# Fitting a helical minibinder to a bacterial transporter

The site on this bacterial transporter poses a mixed chemical problem. Aromatic rings, prolines and valines offer nonpolar surface, but positively charged arginine and lysine side chains sit right beside them. A binder has to cover the greasy part while leaving the charges either solvated or suitably paired.

The target sequence, which may be one domain of the transporter: MNADKTPSLDGITLETIVTQLSESMGWEAMAAAVPVRCFTHDPSIKSSLKFLRRTPWARAKVEQLYLQHLRTAR

The starting minibinder, 74 residues long: DSDEEELSRLAQQAKEILKDDDIEVEDLIALYHFLRDAIRRVRKKGSGKRARRAIKRGKRLAKRVLALIIKKQQ

The two are predicted to dock like this:
């Protein structure tokens, strides 16, 4: 297994997190929770990954949002 | 991690971001919001020596982030 595939959530990649969040709750809800520019201006998985990979404080908030989303998903 | 450790990490990340003139003002505003929120959570839990130190540093970095926001909006 590649270390990049196990970032901070038991083998869940940042790409998977952003993909699942955007598909399940949508970019608008993500921006409401974590109001970074990449979620409010032409949001995409690619642009979000570019920003989050270099921005640890924002990544941590998105990871927290994902964990909350998993707990309450349905 | 405790709220104190999260605040300390966020403050350190803010310090590193302040060296970067290329950061978007919207992302600085988001960072400022999260710093203020992290300080609030530590203050809510108590006033131990470690908590007071984390709050003091967090407030100092939040002021610097706010100053940069104001500068970029000119």
């Amino acid at each position: 297994m590649n270390a990049d595939k196990t970032p901070s959530l038991d083998g869940i990649t940042l790409e998977t997190i952003v993909t699942q969040l955007s598909e399940s709750m949508g970019w608008e809800a993500m921006a409401a929770a974590v109001p970074v520019r990449c979620f409010t201006h032409d949001p995409s998985i690619k642009s979000s990954l570019k920003f989050l990979r270099r921005t640890p404080w924002a990544r941590a908030k998105v990871e927290q949002l994902y964990l909350q989303h998993l707990r309450t998903a349905r | 991690d405790s709220d104190e450790e999260e605040l300390s990490r966020l403050a350190q990340q803010a310090k590193e971001i302040l060296k970067d003139d290329d950061i978007e003002v919207e992302d600085l505003i988001a960072l400022y919001h999260f710093l203020r929120d992290a300080i609030r959570r530590v203050r809510k839990k108590g006033s131990g020596k470690r908590a007071r130190r984390a709050i003091k540093r967090g407030k100092r970095l939040a002021k610097r982030v706010l100053a940069l926001i104001i500068k970029k909006q000119q």

All structures and binding effects described here are computed, and none has been measured.

In the starting model, the binder's Gln13 and Ile17 on helix 1 and its Asp27, Ala30, Leu31 and Phe34 on helix 2 gather around target Trp57. Binder Glu24, Glu26 and Asp27 meet target Arg37, while binder Glu6 pairs with target Lys61. Each step makes one or more replacements in the parent, meaning the best design so far, and is judged against it.

## Step 1: glutamate 6 to isoleucine

If glutamate 6 is changed to isoleucine, the predicted verdict for binding is impairment. Glu6, on helix 1, forms a salt bridge with target Lys61, whereas Ile6 only grazes target Gln64. Binder Gln13 also loses its packing and hydrogen bond with target Trp57, and binder Ala30 loses contact with target Pro35. A new salt bridge between binder Asp20 and target Arg54 apparently does not make up for these losses. Glu6 stays.

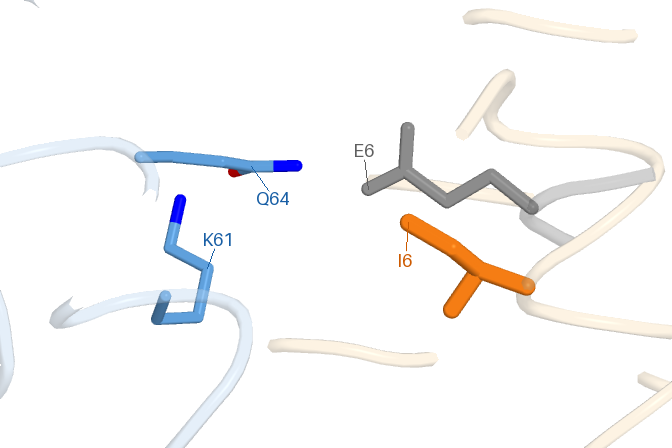
Glutamate 6 to isoleucine beside target Lys61 and Gln64, with the old side chain in gray, the new one in orange and target residues in blue. Dashes in these pictures mark polar contacts in a single prediction; the text follows the consensus of the predictions, so the two can differ.

## Step 2: serine 2 to proline

Computed for serine 2 to proline: essentially unaltered binding to the target. Neither residue makes a lasting contact with it. Proline usually disrupts helices, but is probably tolerated here because the first turn of helix 1 has no need of the backbone NH that proline lacks. The parent keeps Ser2.

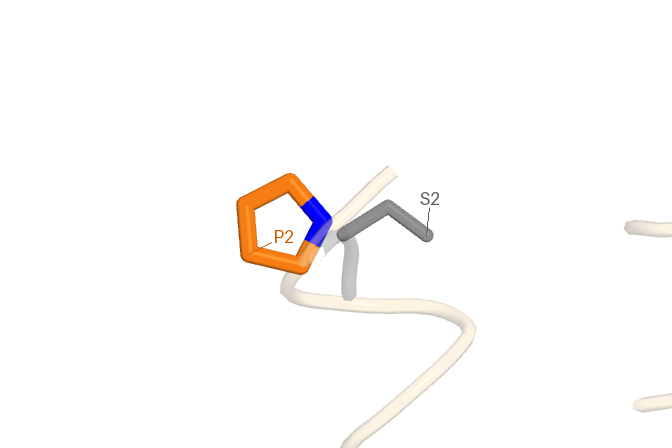
Serine 2 to proline, with no target residue near enough to draw.

## Step 3: glutamate 24 to aspartate, alanine 30 to glycine, leucine 31 to glutamine

Upon changing glutamate 24 to aspartate, alanine 30 to glycine and leucine 31 to glutamine, the complex is predicted to form far less readily. In the parent, Glu24 lies against target Arg37, Ala30 against target Pro35 and Trp57, and Leu31 against that same tryptophan.

The variant cannot be placed reliably on the target, so its contacts are unknown. Aspartate has less reach, glycine removes a methyl group and tends to loosen helices, and glutamine brings a polar amide to a nonpolar contact. Any of these could contribute, and none is kept.

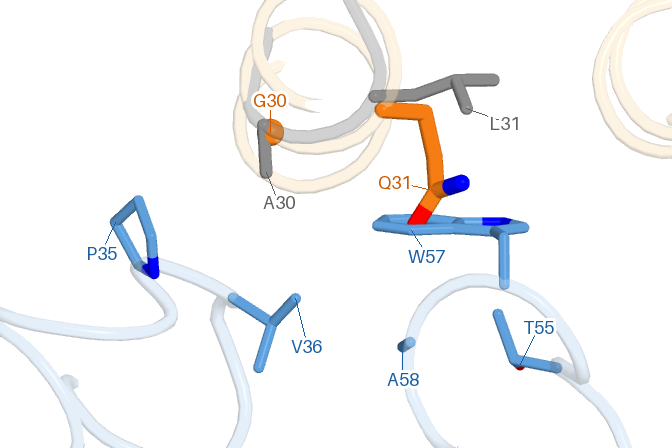
Leucine 31 to glutamine and alanine 30 to glycine, laid onto the parent's pose near target Pro35, Val36 and Trp57.

## Step 4: serine 47 to glutamate

Predicted affinity for the serine 47 to glutamate variant stays about the same. This loop position has no persistent contact with the target before or after, so the added charge probably just faces water. The parent is unchanged.

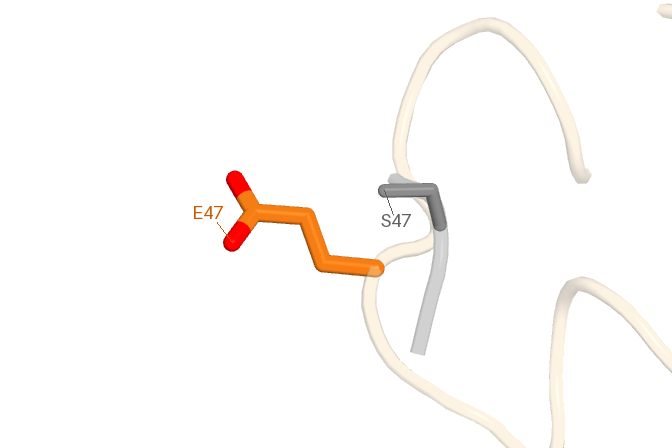
Serine 47 to glutamate, with no target residue within drawing range.

## Step 5: glutamate 24 to asparagine, glutamate 26 to aspartate, leucine 31 to lysine

For glutamate 24 to asparagine, glutamate 26 to aspartate and leucine 31 to lysine, the computed call is far worse. Both parent glutamates rest against target Arg37, with Glu26 forming a salt bridge, and Leu31 touches target Trp57. No trustworthy bound arrangement emerges for the variant. Neutralizing one acid and shortening the other may weaken the hold on the arginine, and lysine may be costly to bury, but these effects cannot be separated. All are discarded.

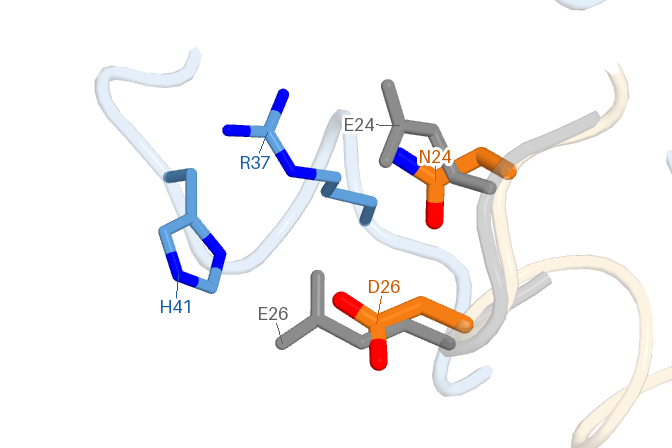
Glutamate 26 to aspartate and glutamate 24 to asparagine, laid onto the parent's pose beside target Arg37 and His41.

## Step 6: glutamate 24 to arginine

Changing glutamate 24 to arginine likely disfavors complex formation, by a large predicted margin. The parent's loop glutamate lies alongside target Arg37, while the variant has no dependable docked structure. Repulsion between neighboring arginines is the natural inference: even without a salt bridge, this position may be sensitive to charge. Glu24 remains.

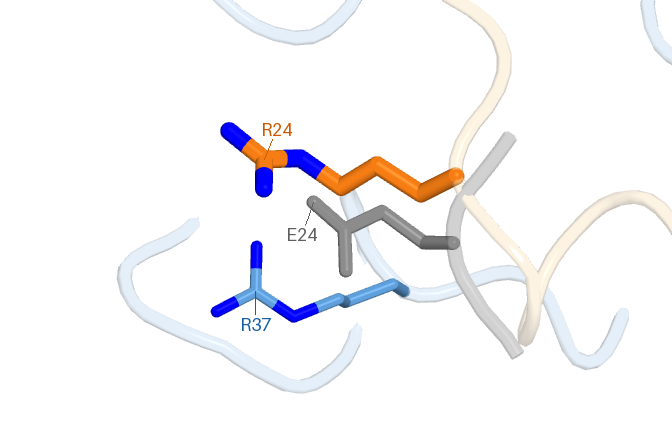
Glutamate 24 to arginine next to target Arg37.

## Step 7: glutamate 26 to glutamine, leucine 31 to phenylalanine, phenylalanine 34 to tryptophan

If glutamate 26 to glutamine, leucine 31 to phenylalanine and phenylalanine 34 to tryptophan are introduced together, the predicted verdict is a large improvement. All lie on helix 2. Gln26 gives up the salt bridge to target Arg37 but still leans on that residue, and it adds hydrogen bonds to target Thr40 and the backbone of target Pro35. Unlike a carboxylate, its amide can donate hydrogen bonds.

Phe31 keeps the contact with target Trp57, now with an aromatic ring. Trp34 retains target Val34, Trp57 and Lys61 but loses Pro35. Elsewhere, binder Gln13 loses its contact with target Pro56 and its hydrogen bond to the Trp57 backbone, and binder Ala30 parts from Trp57. This step cannot assign the gain to any one replacement, and the whole variant becomes the parent.

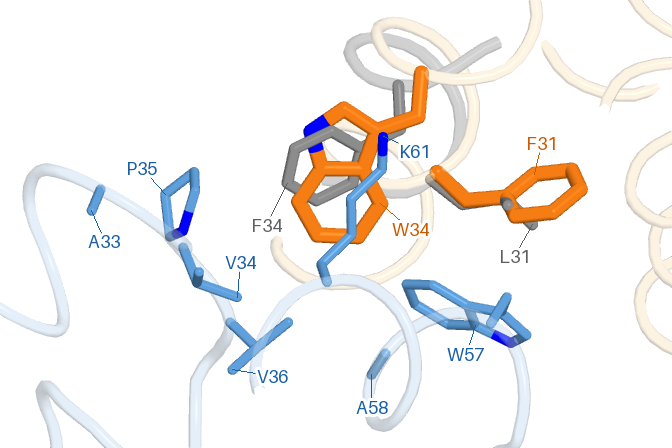
Phenylalanine 34 to tryptophan and leucine 31 to phenylalanine among target Val34, Pro35, Trp57 and Lys61.

## Step 8: glutamine 26 to asparagine

Computed for glutamine 26 to asparagine: much weaker binding to the target. The variant's position on the target is too uncertain to read contacts from. Asparagine has the same amide on a chain one methylene shorter, so it plausibly cannot lie along target Arg37 while reaching Pro35 and Thr40 as glutamine does. Gln26 stays.

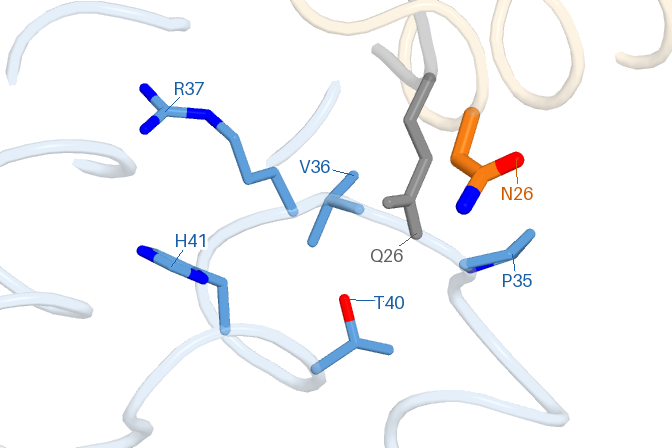
Glutamine 26 to asparagine near target Pro35, Arg37 and Thr40.

## Step 9: isoleucine 17 to phenylalanine, glutamate 24 to methionine, phenylalanine 31 to tyrosine

Upon changing isoleucine 17 to phenylalanine, glutamate 24 to methionine and phenylalanine 31 to tyrosine, the modelled complex forms far less readily. Phe17 and Tyr31 still meet target Trp57, Phe17 adds target Thr55, and Met24 stays against target Arg37. Binder Gln13 and Ala30 regain target Pro56 and Trp57 respectively, while binder Asp27 loses Trp57.

These contacts do not explain so large a drop. The missing charge at position 24 or a poorly accommodated tyrosine hydroxyl might matter, but neither is isolated. The parent stands.

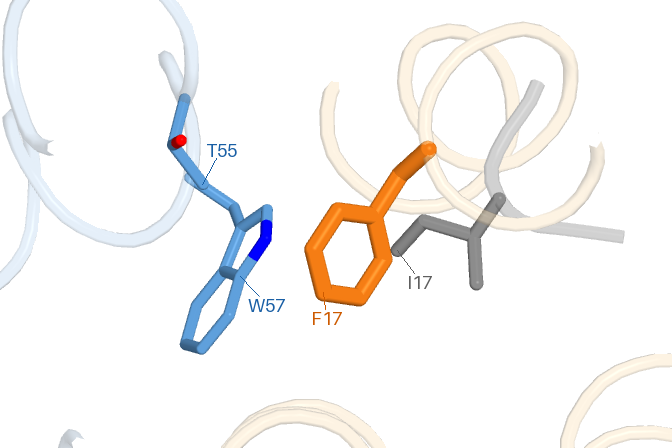
Isoleucine 17 to phenylalanine beside target Thr55 and Trp57.

## Step 10: aspartate 27 to valine

Predicted affinity for the aspartate 27 to valine variant goes down sharply. Asp27, on helix 2, links the polar and aromatic parts of the site, hydrogen bonding to the backbone of target Arg37 while touching target Phe51 and Trp57. The variant yields no credible binding geometry. Valine's side chain cannot make that hydrogen bond, and its branched shape may also fit poorly. Asp27 is retained.

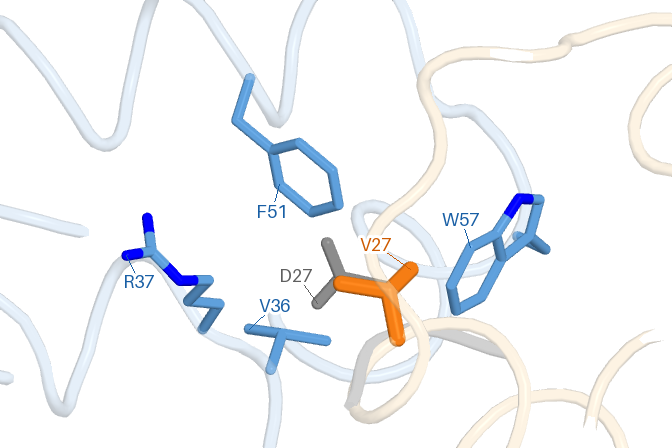
Aspartate 27 to valine, laid onto the parent's pose among target Val36, Arg37, Phe51 and Trp57.

## Step 11: tryptophan 34 to phenylalanine

For tryptophan 34 back to phenylalanine, the computed call is far better. Both rings contact target Val34, Trp57 and Lys61, but with phenylalanine, binder Gln13 recovers target Pro56 and binder Ala30 recovers target Trp57. The smaller ring may let both helices settle more closely, which suggests that step 7 succeeds despite its tryptophan. This variant, still carrying Gln26 and Phe31, becomes the parent.

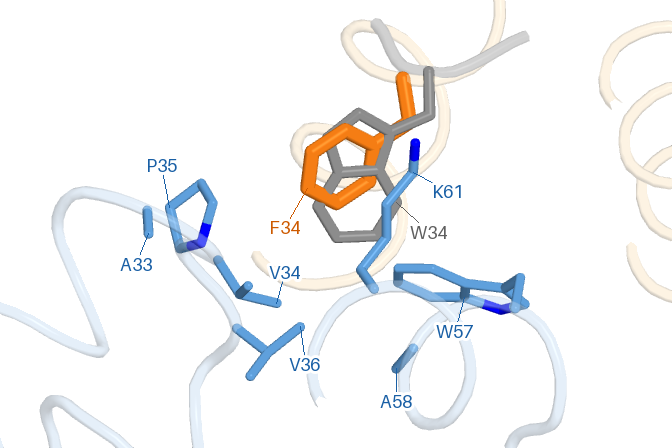
Tryptophan 34 to phenylalanine among target Val34, Pro35, Trp57 and Lys61.

## Step 12: arginine 9 to phenylalanine

Changing arginine 9 to phenylalanine likely favors complex formation, according to the prediction. Arg9, on helix 1, has no stable partner on the target, whereas Phe9 lies against target Pro56 and Trp57. Aromatic faces pair well with proline and indole rings, so the gain probably comes from covering more nonpolar surface. Phe9 is carried forward.

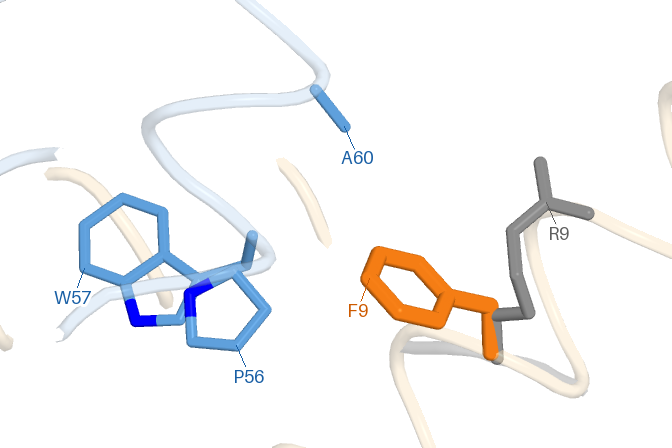
Arginine 9 to phenylalanine near target Pro56, Trp57 and Ala60.

## Step 13: glutamate 6 to isoleucine, alanine 30 to arginine, phenylalanine 34 to tryptophan

If glutamate 6 to isoleucine, alanine 30 to arginine and phenylalanine 34 to tryptophan are introduced, the expected verdict is severe impairment. The parent uses these positions for the salt bridge to target Lys61 and for packing around target Val34, Pro35 and Trp57. The variant cannot be docked with confidence. Ile6 and Trp34 are each unfavorable in earlier comparisons, so although arginine may crowd the space that suits alanine, its share is unknown. None is adopted.

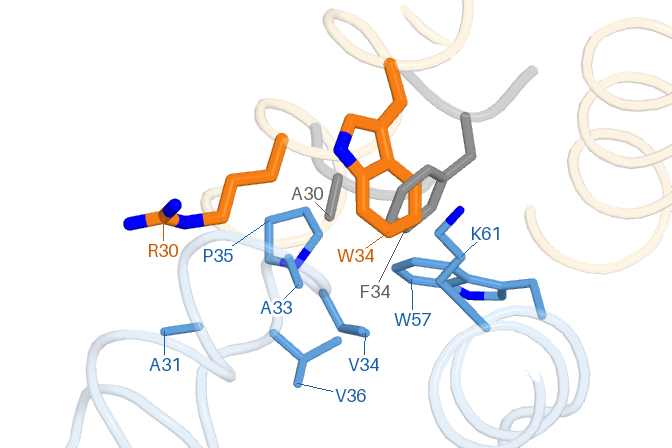
Phenylalanine 34 to tryptophan and alanine 30 to arginine near target Val34, Pro35, Trp57 and Lys61.

## Step 14: phenylalanine 9 to valine

Computed for phenylalanine 9 to valine: weaker binding to the target. Val9 does not maintain the ring's contacts with target Pro56 and Trp57, and binder Gln13 also loses Pro56. Hydrophobicity alone seems insufficient without the reach and shape to meet that surface. Phe9 stays.

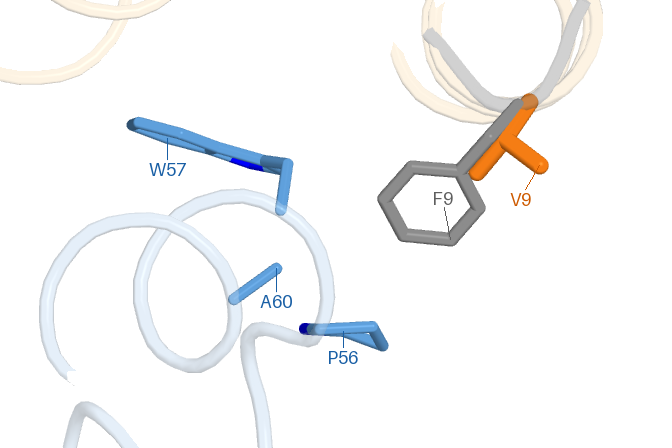
Phenylalanine 9 to valine near target Pro56, Trp57 and Ala60.

## Step 15: glutamine 26 to glutamate

Upon changing glutamine 26 to glutamate, the complex is predicted to form about as readily. Glu26 keeps the packing against target Arg37 and the hydrogen bond to target Thr40, but loses the bond to the Pro35 backbone, and the original salt bridge does not reappear.

Set beside asparagine's result, this suggests that length matters more than charge here. It also points toward Phe31 as the source of the gain in step 7, although that replacement is not tested alone. The parent keeps Gln26.

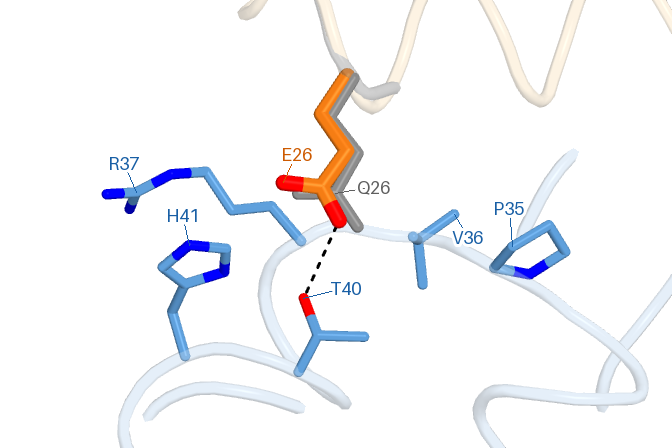
Glutamine 26 to glutamate near target Pro35, Arg37 and Thr40.

## Step 16: isoleucine 17 to threonine

Predicted affinity for the isoleucine 17 to threonine variant stays about the same. In this parent, Ile17 on helix 1 only brushes target Trp57, as does Thr17, so there is probably little to lose. Binder Asp27 loses contact with that tryptophan at no evident cost. The parent keeps Ile17.

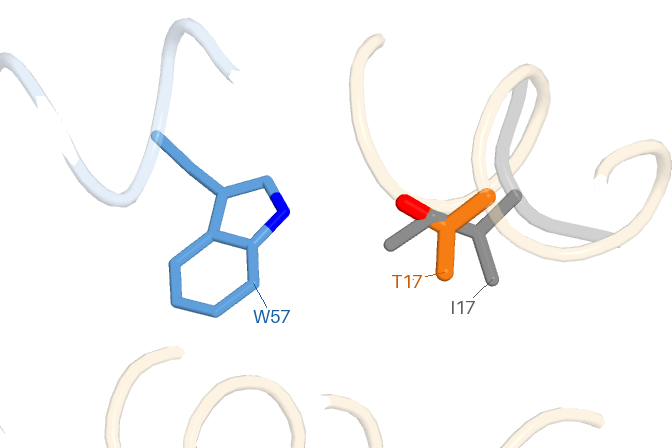
Isoleucine 17 to threonine beside target Trp57.

## The final design and what this target wants

The best design is the one from step 12, carrying arginine 9 to phenylalanine, glutamate 26 to glutamine and leucine 31 to phenylalanine. It is predicted to bind far better than the start, and its interface is modelled with confidence.

Its sequence: DSDEEELSFLAQQAKEILKDDDIEVQDLIAFYHFLRDAIRRVRKKGSGKRARRAIKRGKRLAKRVLALIIKKQQ

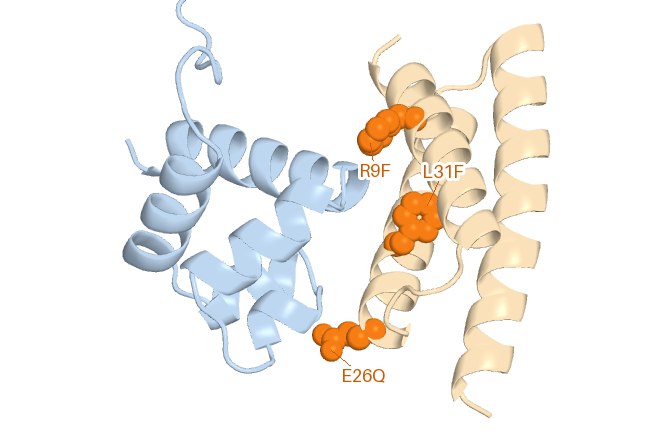
The whole final complex, with the target in pale blue, the binder in pale orange and side chains that differ from the start as orange spheres.

The predictions favor a binder that surrounds target Trp57 and the nearby prolines with well-fitted nonpolar groups. That means phenylalanine at binder positions 9, 31 and 34, supported by Gln13 and a small Ala30. The evidence is direct for positions 9 and 34, while positions 30 and 31 change only in combinations.

Around target Arg37, they favor an acidic residue at binder position 24, glutamine or glutamate at 26, and an aspartate at 27 that can hydrogen bond to the target backbone. On the other flank, they favor binder Glu6 paired with target Lys61. Binder positions 2, 17 and 47 tolerate the replacements tried.

For predicted binding, the things to avoid are a positive charge at position 24, shortened side chains at 9 or 26, nonpolar replacements for the acids at 6 and 27, and the extra bulk of tryptophan at 34.